# Mutating a minibinder against Gar1

The target is the H/ACA RNA-protein complex protein Gar1 from Methanosarcinales.

Target sequence: MKTLGTVLHTSSHKNLIVRGDENKKTLLPRMNNVVFNRKMKKLGKVNDVFGPVDHPYFSVRLYQNVANEELLNLKHKHVYVK

Starting binder sequence: MRLSEEIVKALIPVLKKFKKEAELPEVAEDIQYLIDKLRENNFTRKEVIGMIKFVEYLIEEAPPSLEEAVKIARKYLKKVEEVLAAN

Predicted starting complex, target first:
Amino acid sequence: MKTLGTVLHTSSHKNLIVRGDENKKTLLPRMNNVVFNRKMKKLGKVNDVFGPVDHPYFSVRLYQNVANEELLNLKHKHVYVK
Amino acid sequence: MRLSEEIVKALIPVLKKFKKEAELPEVAEDIQYLIDKLRENNFTRKEVIGMIKFVEYLIEEAPPSLEEAVKIARKYLKKVEEVLAAN
Repeated sequence: MKTLGTVLHTSSHKNLIVRGDENKKTLLPRMNNVVFNRKMKKLGKVNDVFGPVDHPYFSVRLYQNVANEELLNLKHKHVYVK
Repeated sequence: MRLSEEIVKALIPVLKKFKKEAELPEVAEDIQYLIDKLRENNFTRKEVIGMIKFVEYLIEEAPPSLEEAVKIARKYLKKVEEVLAAN
């Protein structure tokens, strides 16, 4: 499992917004890579990469089974890709 | 690639307004980075694509108080997309 980055928030369109970590080599995940929480639960798939090239942001389209309370608990936590 | 001075002069004030209203310090820092990149005005294609998508993100998350800045940002993003397509 590789760190994708740190969760900033959920967007107005129910995507998880993840900022890549500055202290690690920037990961360039493939579109549709599955994103996991620390406990290996599938959260969704990467659906966009944006922001500065040296500090990319990722938009993660969440699966329907991810509850809002789980999303609030993810704020400021790491999320992962394989 | 270089954006026209018209585009740069329009986008910098808009980004300053987005930065002032940004709730997350990480986002404010990255907006400032983009302002600095616009002043340098020397982009790779990847940097222009990333900038377009980042400004689209800022537009989607903008509070209603930024409605006029959003209108200007949308107008000039279309011009940036035209430059990207031509290069």

All structures and outcomes here are computed predictions, and none has been measured in an experiment.

## Round 1: L24R

Introducing L24R is predicted to leave binding about the same. The binder's loop residue Leu24 rests against target Leu8 and His9. Arginine keeps Leu8 and exchanges His9 for a hydrogen bond to target His76, while binder Phe54 picks up target Pro52. Gains and losses may cancel, and the starting design remains the reference, the best design so far.

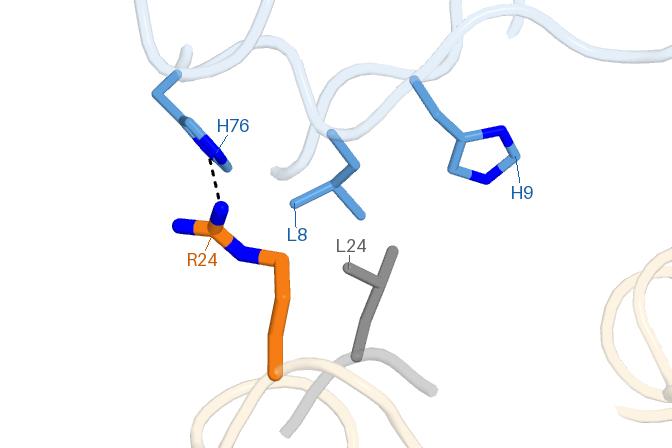
L24R beside target Leu8, His9 and His76, with the old side chain gray, the new one orange and target residues blue. Here and below, any dashes link polar atoms that lie close in one sampled model; only those that persist from model to model count as bonds in the text.

## Round 2: E29T/E47M/F54L

If E29T/E47M/F54L is made, predicted binding is severely compromised. In the reference, helix 3 sets Phe54 against target Phe50, Gly51 and Tyr57, and Glu47 against target Val53, while Glu29 in helix 2 only grazes target Arg19. The variant cannot be placed reliably on Gar1. Losing the aromatic ring is a plausible cause, but the three effects cannot be separated.

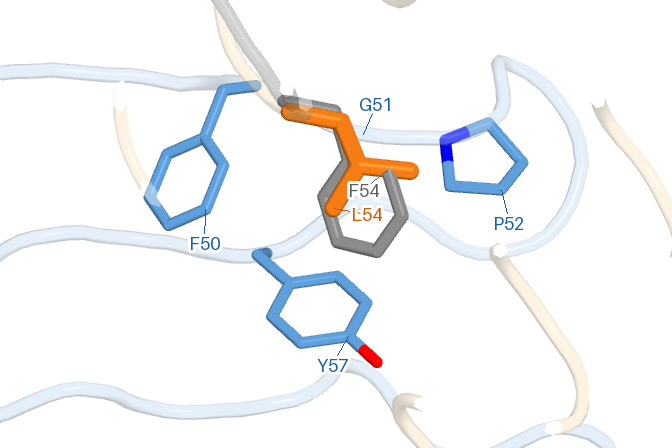
F54L laid onto the reference pose, with target Phe50, Gly51, Pro52 and Tyr57.

## Round 3: D30S

Note that D30S is expected to strengthen the complex greatly. Asp30, in binder helix 2, forms a salt bridge with target Arg19, touches target Pro52 and Tyr57, and hydrogen bonds to that tyrosine. Serine keeps these partners, replacing the salt bridge with a hydrogen bond, and binder Glu26 gains a backbone hydrogen bond to target Tyr57.

A small, neutral side chain may fit more closely and cost less to remove from water than a carboxylate. This variant becomes the reference.

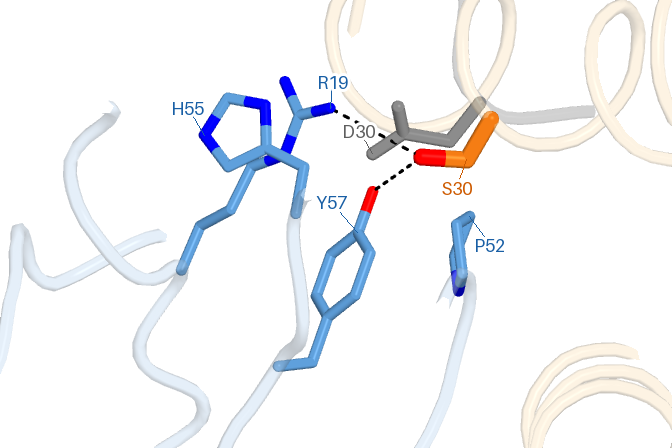
D30S with target Arg19, Pro52, His55 and Tyr57.

## Round 4: E47N

E47N underperforms the reference in predicted binding. Binder Glu47 lies against target Val53, which asparagine hardly reaches. The shorter side chain, the lost charge or both could be responsible.

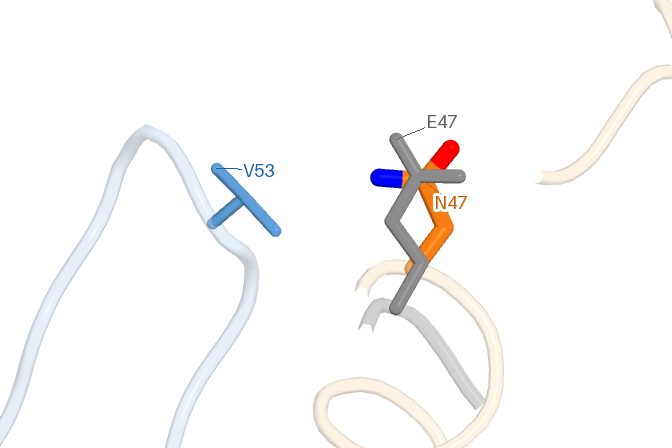
E47N beside target Val53.

## Round 5: V27I/K46E/P64S

The modeled change here is V27I/K46E/P64S, and it appears to enhance binding. Two glancing contacts become firm: binder Ile27, one carbon larger than valine, meets target Tyr57 from helix 2, and Glu46 meets target Val53 from helix 3. Loop position 64 has no lasting contact with Gar1 before or after. Either firmer contact could contribute, and all three mutations enter the reference.

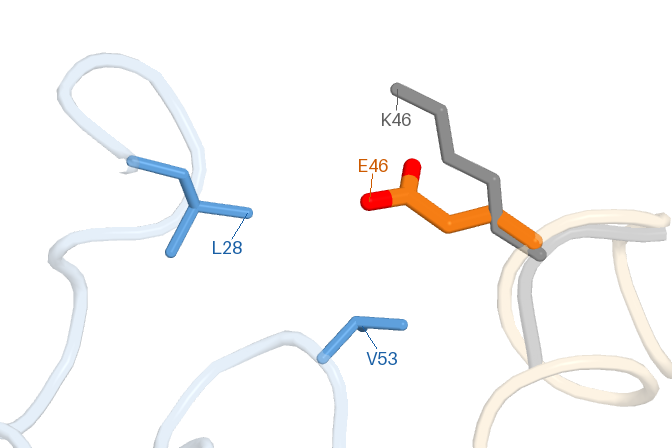
K46E with target Leu28 and Val53.

## Round 6: E47D

With E47D in place, the target is predicted to be engaged less well than by the reference. Aspartate keeps the charge of binder Glu47 but is one methylene shorter, and contact with target Val53 nearly vanishes. Together with E47N, this suggests that reach matters and charge alone is insufficient.

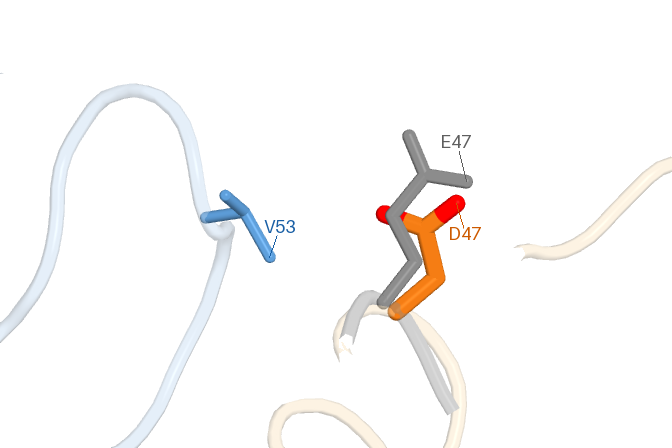
E47D beside target Val53.

## Round 7: E29W/E46F/Y57N

Introducing E29W/E46F/Y57N sharply lowers predicted binding. In the reference, binder Glu29 forms a salt bridge with target Arg19, and Glu46 touches target Val53. The binder's own Tyr57, in helix 3, covers target His9, Ile17 and Phe50 and hydrogen bonds to the histidine. No dependable bound arrangement emerges for the variant. Asparagine probably cannot cover the same surface, though the two new aromatics may also interfere.

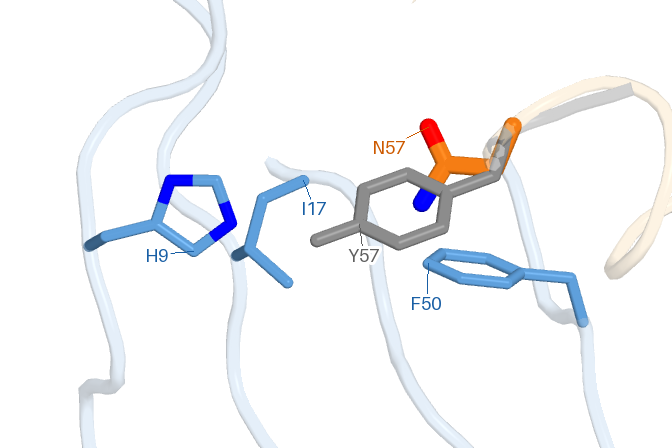
Binder Y57N laid onto the reference pose, with target His9, Ile17 and Phe50.

## Round 8: K53Y/F54M/E61L

If K53Y/F54M/E61L is made, binding is expected to suffer badly. All three sites lie on binder helix 3. Lys53 pairs with target Asp48 and leans on target Phe50, Phe54 meets the target's aromatic patch, and Glu61 touches target Ser11 and hydrogen bonds to Ser12. The variant's placement is uncertain, perhaps because it removes a charge pair, a ring and hydrogen bond acceptors at once.

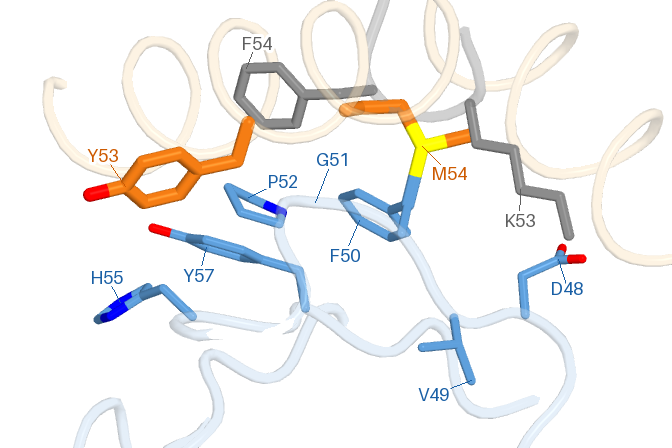
F54M and K53Y near target Asp48, Phe50, Gly51 and Tyr57.

## Round 9: E26G/E46Q/E61A

E26G/E46Q/E61A is expected to weaken the complex greatly. In the reference, binder Glu26 in helix 2 contacts target Leu8, Arg19 and Tyr57, Glu46 contacts target Val53, and Glu61 holds target Ser12. The variant gives no trustworthy complex to inspect. Glycine may loosen the helix and alanine cannot make side-chain hydrogen bonds, but neither can be singled out.

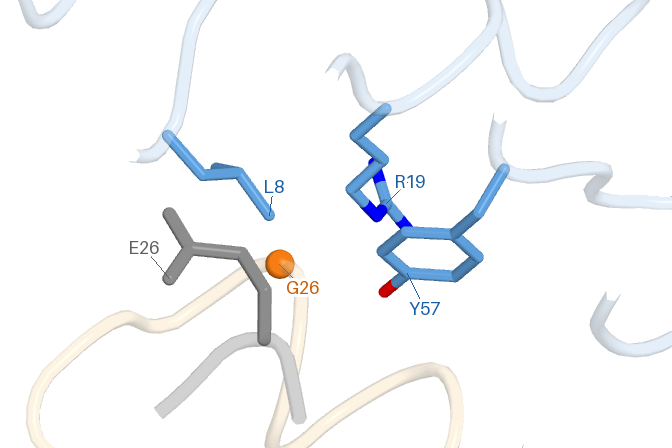
E26G with target Leu8, Arg19 and Tyr57.

## Round 10: E47V

E47V falls far short of the reference in predicted binding. Valine touches target Val53, as binder Glu47 does, so the contacts do not explain the loss. Valine, asparagine and aspartate all favor helices less than glutamate does, which offers one possible common cause.

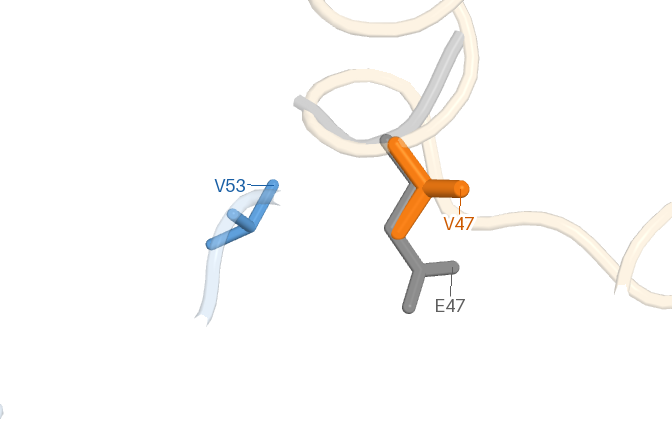
E47V beside target Val53.

## Round 11: S30Y

Here S30Y is modeled, and it appears to impair binding severely. Binder Ser30 nestles against target Pro52 and Tyr57, hydrogen bonding to the latter. With tyrosine, the binder finds no well-defined position. Since serine also outperforms aspartate, the site probably has room for only a small side chain.

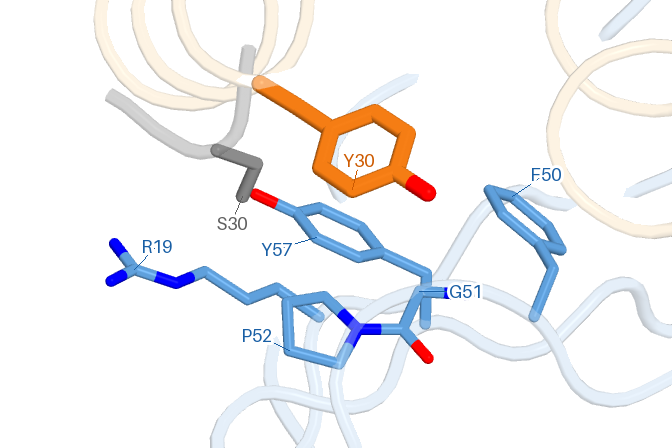
S30Y with target Arg19, Phe50, Gly51, Pro52 and Tyr57.

## Round 12: I27W/K53N/E61L

With I27W/K53N/E61L in place, predicted engagement is far poorer than for the reference. The bound arrangement is unresolved. Tryptophan may be too bulky where binder Ile27 meets target Tyr57, while the other mutations remove the groups that pair with target Asp48 and Ser12. As in round 8, binder Lys53 and Glu61 change together, so their separate contributions are unknown.

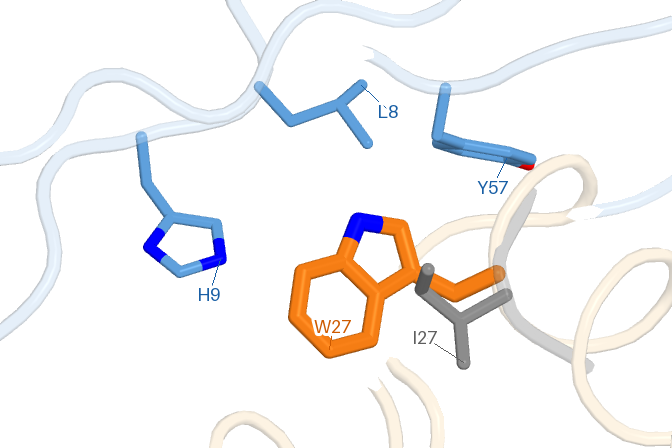
I27W with target Leu8, His9 and Tyr57.

## Round 13: L24K/E29D/E60L

Introducing L24K/E29D/E60L is predicted to lower binding greatly. Binder Lys24 forms a salt bridge with target Asp48 in place of leucine's contact with target His9. Binder position 29 loses its bridge to target Arg19 and only brushes His9 and Ser11. On helix 3, position 60 leaves target His13, and the unchanged Glu61 loses target Ser11 and Ser12. The new partners suggest that the whole binder shifts, at a cost that one new salt bridge does not repay.

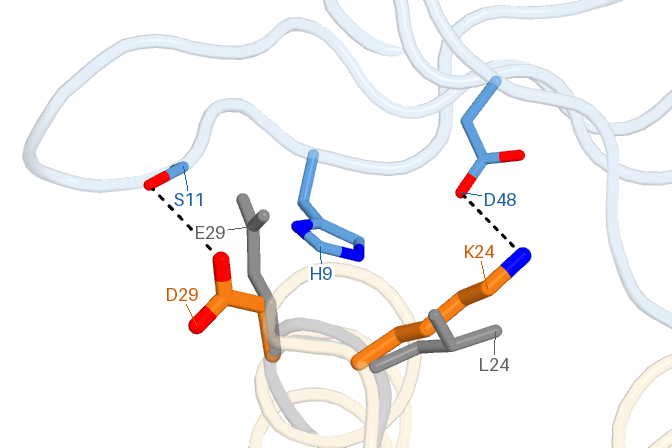
L24K and E29D with target His9, Ser11 and Asp48, the reference binder laid onto the new pose.

## Round 14: E46K

If E46K is made, predicted binding is compromised. Restoring the binder's original lysine leaves only a faint contact with target Val53. This reversal isolates one mutation from round 5 and supports a contribution from Glu46, leaving those of Ile27 and Ser64 unsettled.

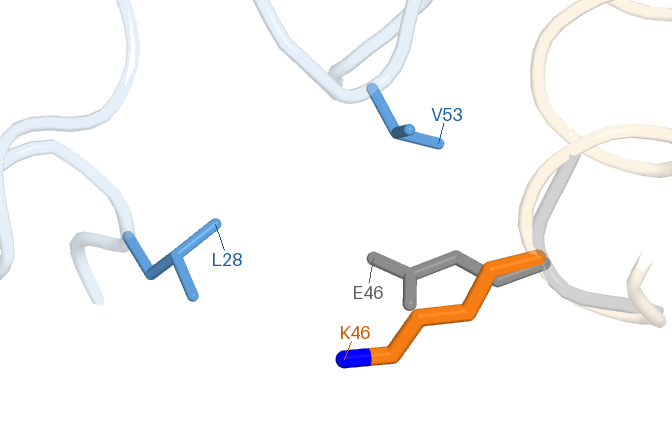
E46K with target Leu28 and Val53.

## Round 15: L34F

Note that L34F is expected to strengthen the complex. Leu34, in binder helix 2, makes no consistent contact with Gar1, whereas phenylalanine reaches target Gly51 and Pro52. A flat ring suits the exposed backbone of glycine and the ring of proline. This gain apparently outweighs the loss of binder Glu26's contact and Glu29's salt bridge with target Arg19. The mutation joins the reference.

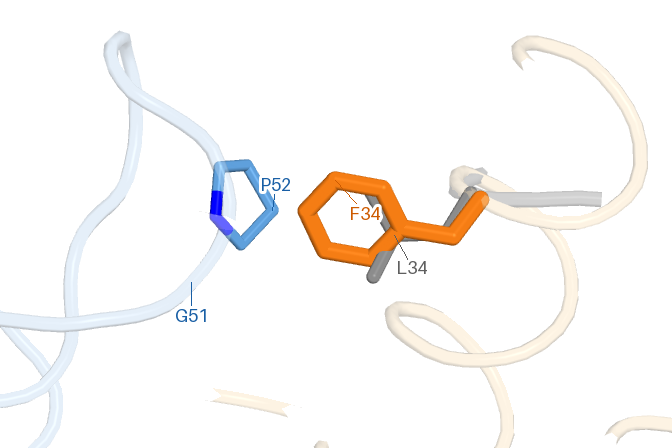
L34F with target Gly51 and Pro52.

## Round 16: E26W/S30Y/E60T

E26W/S30Y/E60T stands far below the reference in predicted binding. It replaces binder Glu26 at target Leu8, Ser30 at target Pro52 and Tyr57, and Glu60 at target His13, and no convincing complex results. S30Y is damaging alone in round 11 and may suffice here, so little can be inferred about its companions.

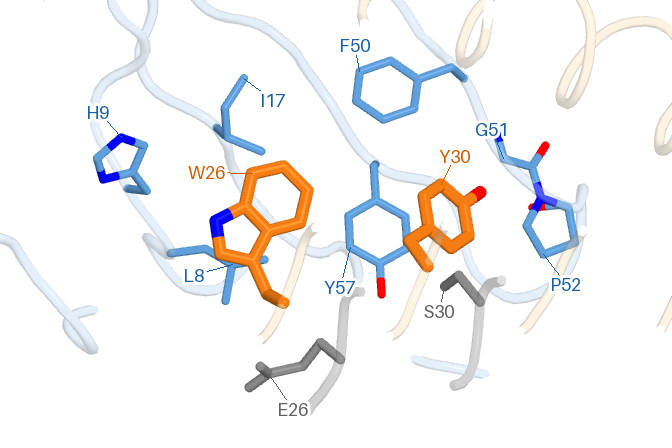
S30Y and E26W near target Leu8, His9, Phe50, Pro52 and Tyr57.

## The final design and what Gar1 wants

The best design is that of round 15. It carries V27I/D30S/L34F/K46E/P64S, has a confidently modeled interface and is predicted to bind far better than the start.

Final binder sequence: MRLSEEIVKALIPVLKKFKKEAELPEIAESIQYFIDKLRENNFTREEVIGMIKFVEYLIEEAPSSLEEAVKIARKYLKKVEEVLAAN

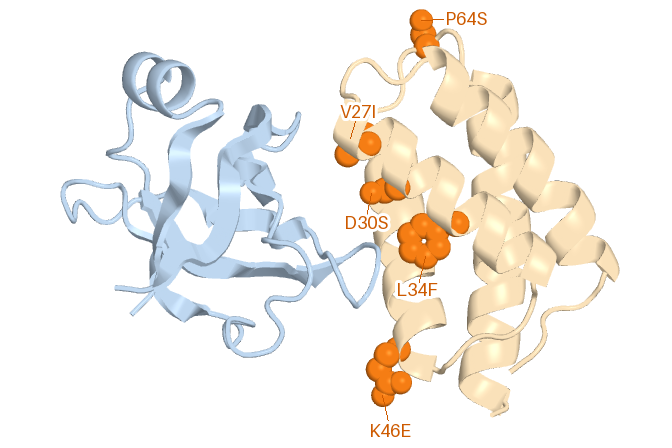
The final complex, with Gar1 pale blue, the binder pale orange and side chains that differ from the start as orange spheres.

The predictions favor two helices covering the target's Phe50 to Val53 stretch and the neighboring Tyr57. On binder helix 2, they favor a small hydrogen-bonding serine at 30 and an aromatic ring at 34, accompanied by Ile27 on target Tyr57 and Tyr33 on target Pro52. On helix 3, they favor glutamate at both 46 and 47, near target Val53, although only Glu47 is among the final design's firm contacts.

The favored design also keeps binder Gly50, whose backbone hydrogen bonds to that of target Gly51, and the binder's aromatic Phe54 and Tyr57 around target Phe50. Charged binder residues complete the interface: Lys53 at target Asp48, Glu60 at target His13 and Glu61 at target Ser12. Support for these positions comes from contacts and combined mutations only, and Gly50 is never varied.

The predictions argue against bulk at binder position 30, lysine at 46, shorter or branched residues at 47, and replacing several interface residues at once. Salt bridges to target Arg19 appear expendable when a mutation offers a better fit around target Pro52.